The target is a fimbrial-type adhesion domain-containing protein from Enterobacteriaceae.

Target sequence: MKMGKTALFAMIAGALTSATAFAATDLNGGSGKITFTGTVTSSACTIRTSDIDKQVDLGDVPASTINAQGHSDPVDSNIHLENCDLPNSDDGTGSPITKAEVTFSSTGVTTEDASLLSNTMTGGATGVGVRLLNGTGQNITLGDAQEITLIPDSTEQTLVFQAQMELVDGSGATPATPGAVSSHATYVLAYK

Starting binder sequence: QSKYEKRAQALLARLAKAGLLPQALSPKITAKEKREIDAGLSQEERQMVVQLRERAERERKARQ

Here is the predicted structure of the unmutated complex.
Amino acid sequence: MKMGKTALFAMIAGALTSATAFAATDLNGGSGKITFTGTVTSSACTIRTSDIDKQVDLGDVPASTINAQGHSDPVDSNIHLENCDLPNSDDGTGSPITKAEVTFSSTGVTTEDASLLSNTMTGGATGVGVRLLNGTGQNITLGDAQEITLIPDSTEQTLVFQAQMELVDGSGATPATPGAVSSHATYVLAYK
Amino acid sequence: QSKYEKRAQALLARLAKAGLLPQALSPKITAKEKREIDAGLSQEERQMVVQLRERAERERKARQ
């Protein structure tokens, strides 16, 4: 079958029609991207977005202070819960949600203490790690659930924690040296 | 949330009567001050104090 000049002419005509339509859309200017993100969850609360990948500044503390006290002053590292609907939530057994459990873990801990976060900063401070504290100022054992009673009439909750820089060697024979500190931990939240 | 606000105001009034209100809402408190404030508070009330302190800090920063 020879679709000669008539068939080629028809395809060219179709292309010209498309080109005309394309030219009309160019008068609108540029385009952009909008990304919408969110989560529909079955959980009693939502973790505040800034606490999902949380950054805590432990401050600038002289090595002499850490060497004298054994640690820096604690800094708040609170986890905030929002959009709580505790009266309409249960633990899967029909019992109302009244508590949160937070479990901290890390792959970067000191060899001397598996609950002391190691300094992962290459060329940074030596002789220090990072200690997590509960709301009463007690050391947290990594892997142990930290239980917090929720406020039943609040749509917002604040899970109180602190962190501090701390001597690895409590005897002081290996003192802290100046330098940067960076440590990491993961937390998992459960409702009860 | 109106129940929470009533309980929060009652808590602030109790702290004020005990002479602890300025410290409780301060952005920086000593360990001794924290123990004094926390004494006689339930865990729930301790959480509420932290929430109220954070609210006060946000309001101060918003005015600067």

All structures and binding effects described here are computed predictions, and none was measured.

## Mutant 1: V50→A

This change trimmed a valine in helix 3 of the starting minibinder. That design could not be placed reliably on the target, so V50 had no known partners. The predicted effect was negative, and the starting design remained the running best. The mutant's placement was equally uncertain, leaving no contacts to explain the result.

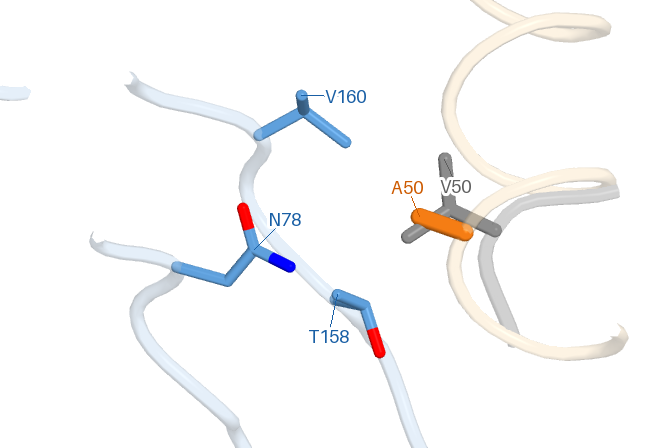
V50→A near target N78, T158 and V160, with the old side chain in gray, the new one in orange and target residues in blue. In every panel, a dashed line is a polar contact in that particular model; the discussion ignores those that don't recur across predictions.

## Mutant 2: D38→N

In helix 2, D38, also without known partners, was replaced by its neutral amide. The mutant was predicted to bind worse and was dropped. It still lacked a dependable binding position, so the structure offered no reason.

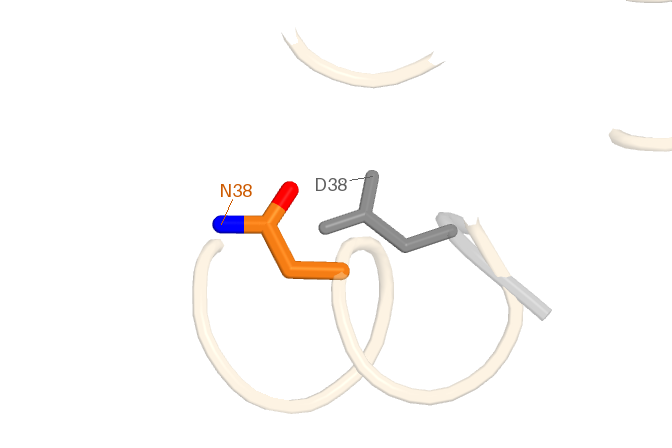
D38→N, with no target residue close enough to be drawn.

## Mutant 3: Q43→D + E44→I + R46→M + V50→A

These changes all fell in helix 3 of the starting design, where none of the old residues had reliable contacts. Predicted binding was greatly improved, and the mutant became the running best.

The binder now had a defined position. Its I44 rested against target T149 and its M46 against target T136, while D43 grazed T149 and A50 lay lightly beside T158 and V160. Replacing charged glutamate and arginine with nonpolar residues plausibly made a face that was easier to bury against these uncharged residues. No single change can take the credit, though V50→A alone had not helped.

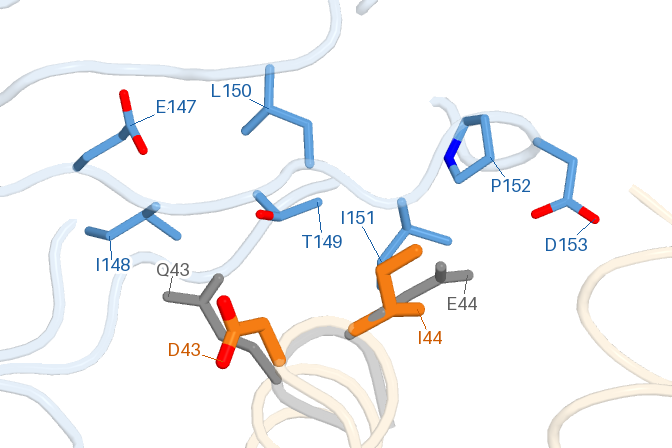
E44→I and Q43→D beside the target stretch from E147 to D153.

## Mutant 4: K34→R

K34, in binder helix 2, hydrogen-bonded to the backbone of target G135. Arginine in its place was predicted to be damaging and was not kept.

R34 formed a salt bridge with target D76 and leaned on Q162 instead. Binder R53 also paired with D76, and binder A31 and M46 met target P74 and G135, but binder M48 left target I151. The bulkier group may have shifted the binder unfavorably, although the contacts do not clearly explain the decline.

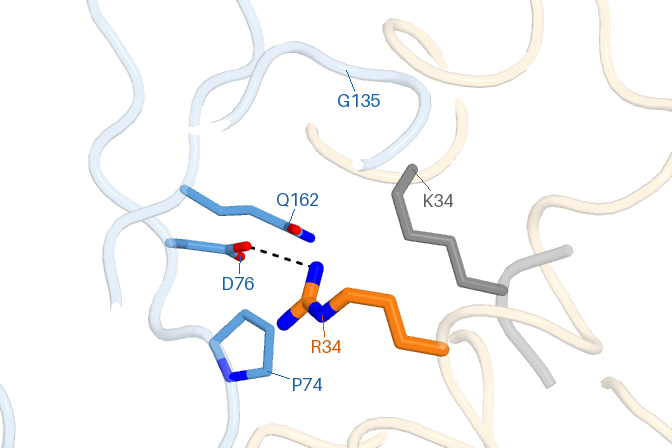
K34→R among target P74, D76, G135 and Q162.

## Mutant 5: K34→R + E36→K + A39→K + D43→Q

In the running best, K34 bonded to the backbone of target G135, D43 only brushed target T149, and E36 and A39 in helix 2 had no lasting partners. The combination was inferior by the score and was discarded.

R34 again engaged target D76 and Q162, while both new lysines stayed clear of the target. Q43 hydrogen-bonded to target T149 and to the backbone of E147 and T149. K34→R, already unfavorable alone, may have contributed, but the effects of the other changes cannot be separated.

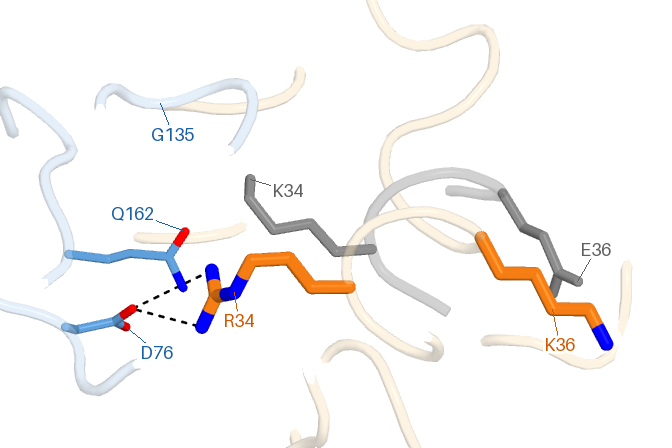
K34→R and E36→K, with target D76, G135 and Q162.

## Mutant 6: K17→E

This change reversed the charge of K17, a helix 1 residue with no persistent target contact. Predicted binding was reduced, so lysine stayed. E17 found no partner either, and the only new contact was between binder A31 and target P74. The contacts leave this result unexplained, though an effect on overall charge or helix stability is conceivable.

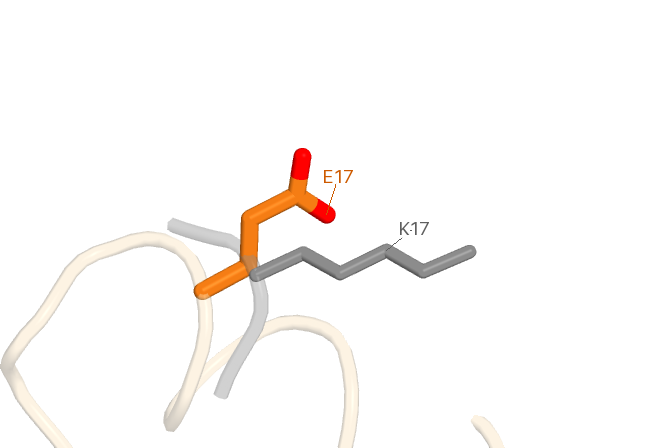
K17→E, with no target residue near enough to appear.

## Mutant 7: A31→G

Binder A31, in helix 2, had no stable contact with the target. Removing its methyl group was predicted to be tolerated, with no clear gain, and the running best was retained.

The G31 backbone hydrogen-bonded to target D73. Binder K34 traded its bond to target G135 for a salt bridge with D76, R35 met target G137, and D43 bonded to the backbone of target T149, while Q47 left target Q157. These gains and losses may have roughly cancelled.

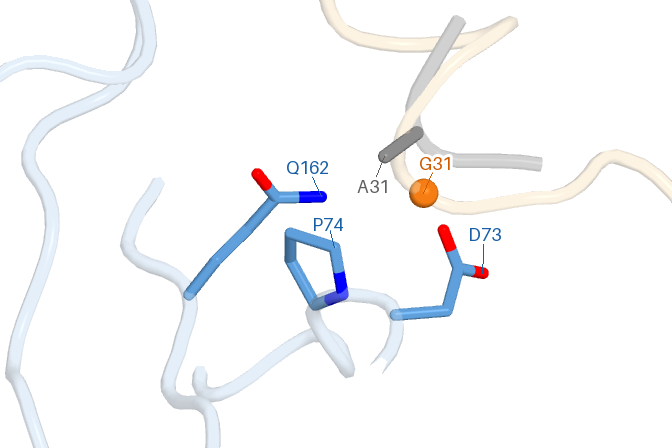
A31→G near target D73, P74 and Q162, with the old binder laid onto the new pose.

## Mutant 8: Q1→S

The binder's first residue, Q1, made only glancing contact with target D153. With serine there, predicted binding was essentially unchanged, and the change was not adopted. S1 did hydrogen-bond to the D153 backbone, but a bond from a presumably mobile chain end may be worth little.

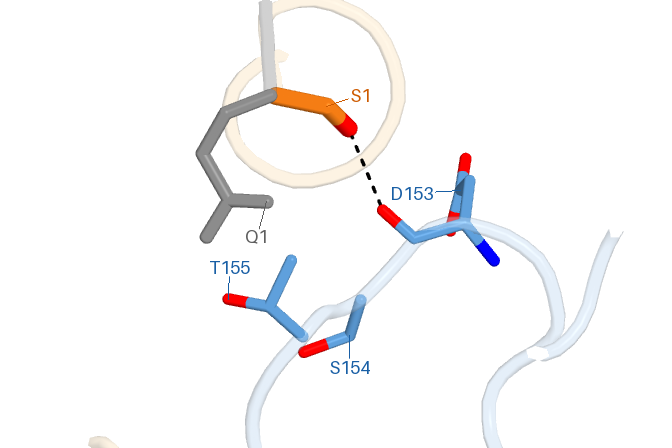
Q1→S beside target D153, S154 and T155.

## Mutant 9: K6→A

K6, in binder helix 1, did not consistently touch the target. The predicted effect of alanine was neutral, and the running best stood. A6 made no lasting contact either, suggesting that this position mattered little to the interface.

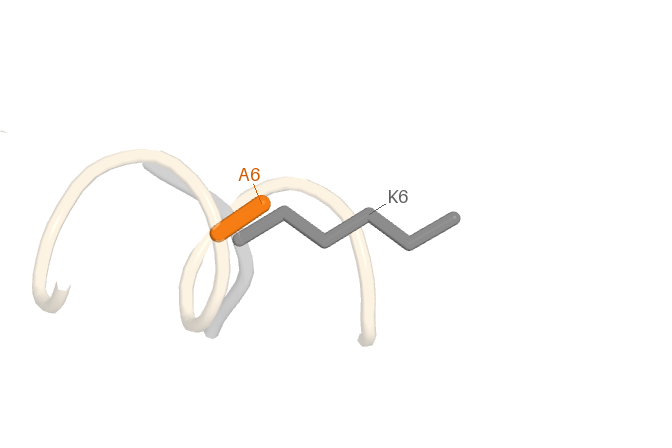
K6→A, with no target residue within drawing range.

## Mutant 10: Q47→N

Q47, in binder helix 3, hydrogen-bonded to the backbone of target T149 and T158 and nestled against I151, Q157 and T158. Shortening it by one methylene gave a mutant predicted to bind worse, which was set aside.

N47 kept the T149 bond and the I151 contact and bonded to Q157, but no longer reached T158. Binder Q51 also lost its bond to the backbone of target E156. Glutamine's length probably let its amide bridge backbone groups too far apart for asparagine.

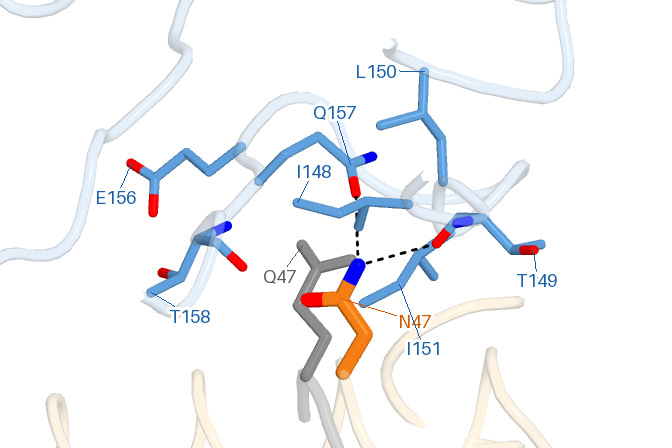
Q47→N among target I148 to I151 and E156 to T158.

## Mutant 11: D38→N

This change was tried again, now on the design from mutant 3, where D38 just skimmed target G135. The predicted effect was strongly positive, making this the running best.

N38 hydrogen-bonded to the G135 backbone, while binder K34 gave up its own bond there and formed a salt bridge with target D76. Binder R7 and A31 gained contacts with target P152 and P74, whereas M46 and Q47 lost those with T136 and Q157.

Asparagine can donate a hydrogen bond to a backbone carbonyl, which charged aspartate cannot, and this likely suited the G135 loop. In mutant 2, there was presumably no settled interface to hold it there.

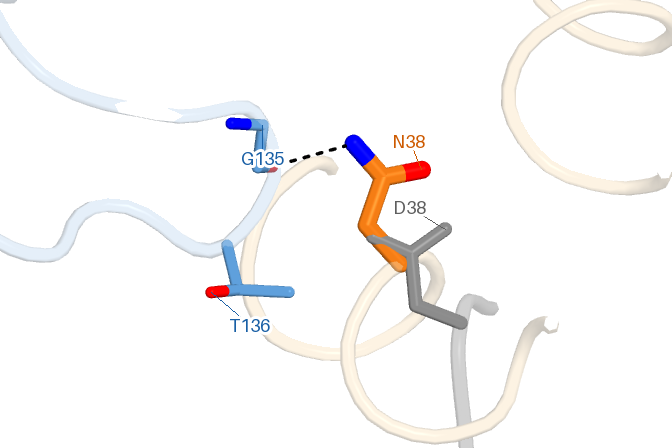
D38→N next to target G135 and T136.

## Mutant 12: Q51→R

Binder Q51, in helix 3, hydrogen-bonded to the backbone of target E156 and both bonded to and lay against T158. Arginine was predicted to be severely damaging and was rejected.

R51 kept the E156 backbone bond and still touched T158, adding a salt bridge with E156 and a hydrogen bond to S154. However, the hydrogen bond to T158 vanished, and binder R7 left target P152. An exposed salt bridge may have been poor compensation for the compact amide's fit.

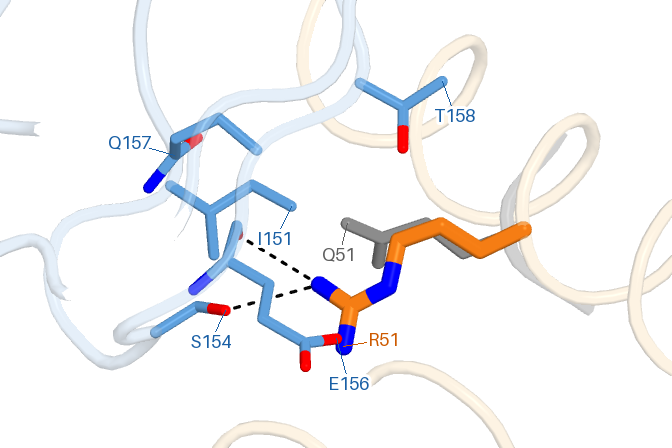
Q51→R with target I151, S154, E156, Q157 and T158.

## Mutant 13: K3→N + R35→Y + N38→R + D43→R

Before these changes, K3 in helix 1 lightly touched target D153, R35 in helix 2 lay over T136 and G137, and N38 bonded to the G135 backbone. D43 rested on target I148 and T149 and bonded to the latter's backbone. Predicted binding was sharply reduced, and none of the changes was kept.

The binder could no longer be placed reliably. Long, positive arginines at 38 and 43 may have crowded sites that fitted short side chains, but no individual change can be blamed.

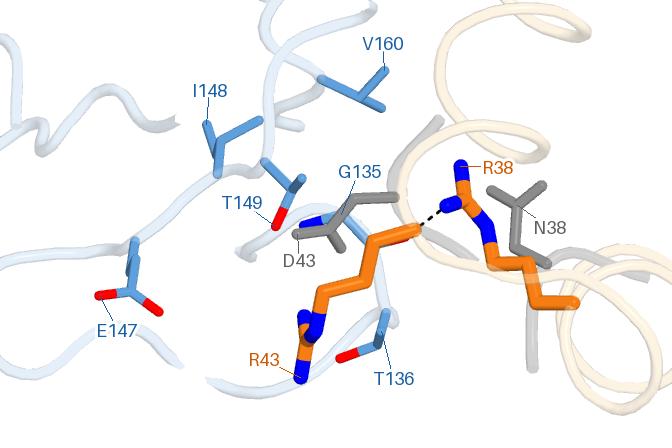
D43→R and N38→R, with target G135, T136, E147 to T149 and V160.

## Mutant 14: A31→G

Glycine was revisited with N38 in place and binder A31 now resting against target P74. This mutant was predicted to bind better and became the running best.

The G31 backbone hydrogen-bonded to target D73 and Q162. The backbone of binder K32 also bonded to D73, and K34 settled against target D76. Losing the methyl group probably let this part of helix 2 approach more closely. The Q162 and K32 bonds had not appeared in mutant 7, so the benefit may have depended on the arrangement that came with N38.

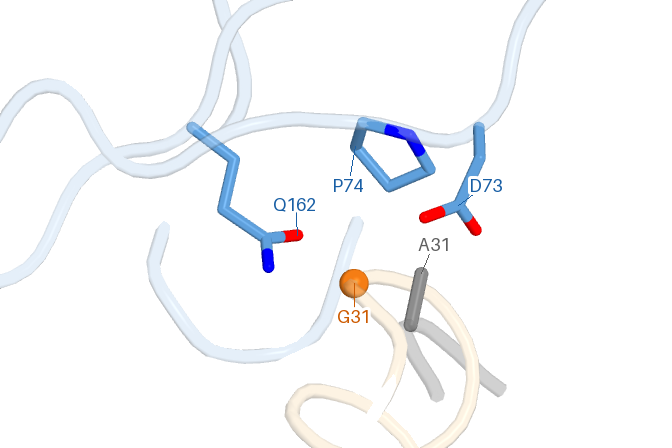
A31→G facing target D73, P74 and Q162.

## Mutant 15: T30→A

Binder T30, in the loop just before helix 2, made marginal contact with target D73. Alanine was inferior by the score, so threonine remained.

A30 touched D73 just as faintly, but binder N38 no longer sat snugly against target G135. Threonine often caps the start of a helix, and losing such a cap might have loosened helix 2.

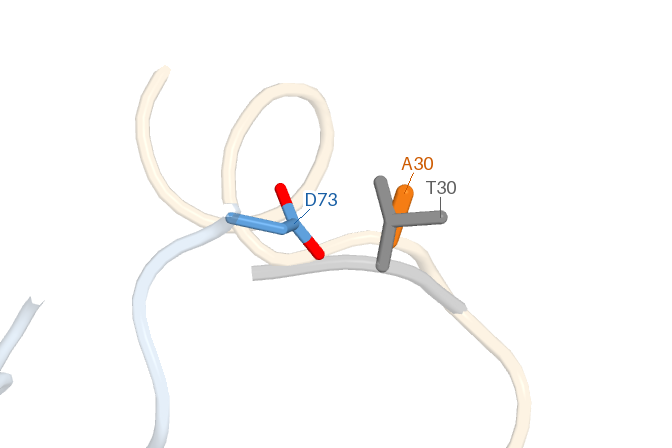
T30→A beside target D73.

## Mutant 16: G31→A + R35→K + N38→D + D43→Q

In the running best, G31 bonded to target D73 and Q162, R35 covered T136 and G137, N38 bonded to G135, and D43 held I148 and T149. The predicted effect was strongly negative, and the mutant was abandoned.

A31, D38 and Q43 only grazed the target, and K35 had no regular partner. Binder K32 lost its bond to target D73, and K34 loosened from D76 and bonded to G135 again. The salt bridge to target D153 passed from binder K3 to R7. Undoing two previously favorable changes probably explains part of the decline, but the shares of positions 35 and 43 are unknown.

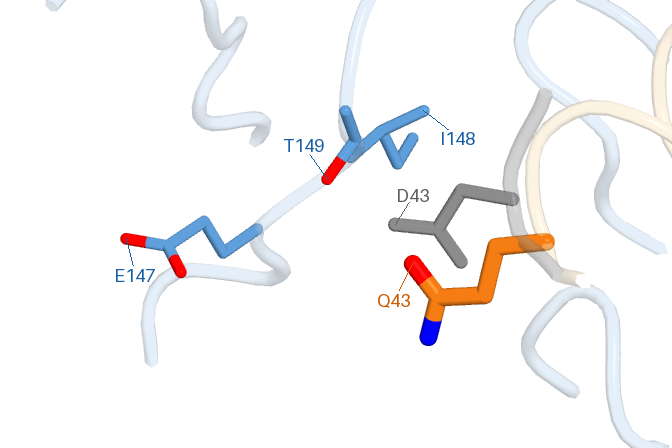
D43→Q alongside target E147, I148 and T149.

## Mutant 17: Q47→H

Binder Q47 bridged the backbone of target T149 and T158 and lay against I151 and T158. With histidine there, the design was predicted to bind much worse, and glutamine was retained.

H47 instead pressed against target I148, L159 and V160, bonding to the backbone of T158 and V160. Binder Q51 lost its bonds to target E156 and T158, and M46 left V160, despite new contacts from binder K3, Y4 and D43. Like asparagine, the ring apparently could not span T149 and T158, and both replacements disturbed Q51.

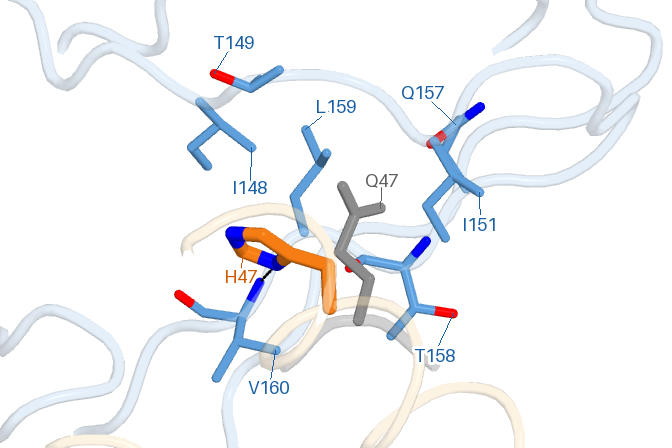
Q47→H among target I148, T149, I151 and Q157 to V160.

## Mutant 18: G31→Q

This change added a long polar side chain to G31, whose backbone bonded to target D73 and Q162. Predicted binding was reduced, and glycine stayed.

Q31 leaned on target P74 and bonded to its backbone and to Q162. However, binder G31's bond to D73 and that of K32 were gone, and K34 and N38 fitted less closely against target D76 and G135. As with alanine, a side chain here seems to have held helix 2 away from D73.

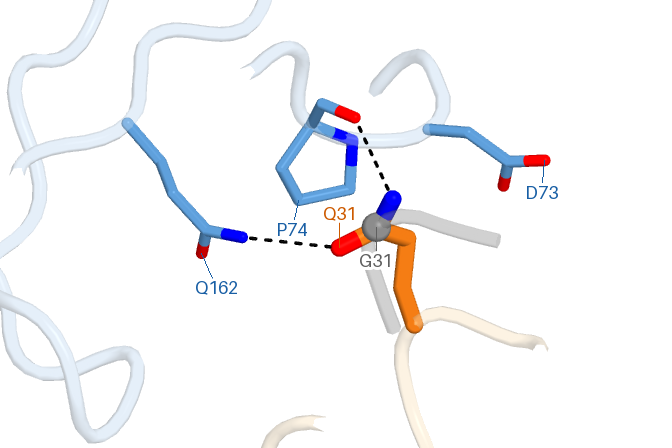
G31→Q with target D73, P74 and Q162.

## What the target wants from a binder

The best design overall was mutant 14, carrying A31→G + D38→N + Q43→D + E44→I + R46→M + V50→A. It had a confidently modelled interface and was predicted to bind far better than the start.

Final binder sequence: QSKYEKRAQALLARLAKAGLLPQALSPKITGKEKREINAGLSDIEMQMVAQLRERAERERKARQ

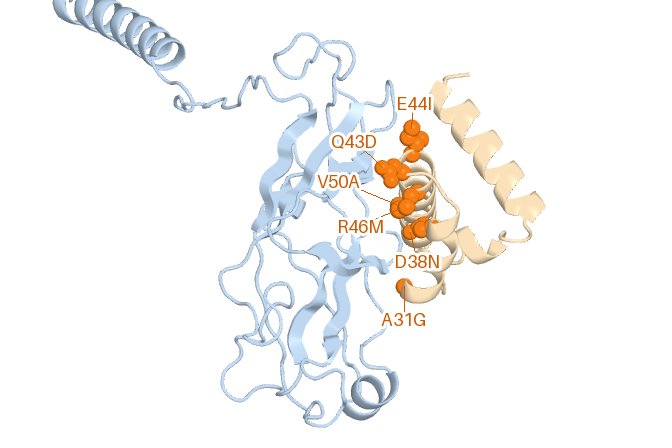
The whole final complex, with the target in pale blue, the binder in pale orange and side chains that differ from the start as orange spheres.

On binder helix 3, the predictions favored glutamines at 47 and 51, whose amides reached the backbone of target T149, E156 and T158. Nearby, nonpolar I44 covered target T149, I151 and P152, M46 covered G135 and V160, and short D43 fitted against I148 and T149. These arrived together with A50 and were favored only as a group.

On helix 2, the predictions favored a neutral hydrogen-bond donor at 38 for target G135, lysine over arginine at 34 near D76, and glycine at 31 for backbone contact with D73 and Q162, preceded by threonine. Binder K3, Y4, R7, R35 and E54 added contacts with target D153, I151, P152, the T136 loop and H80, respectively, but were never tested singly.

The predictions argued against bulk at 31, negative charge at 38 once the binder was seated, a shorter or ring-shaped residue at 47, and arginine at 34 or 51. Extra salt bridges did not guarantee better predicted binding, and a close fit to the target's backbone appeared to matter more.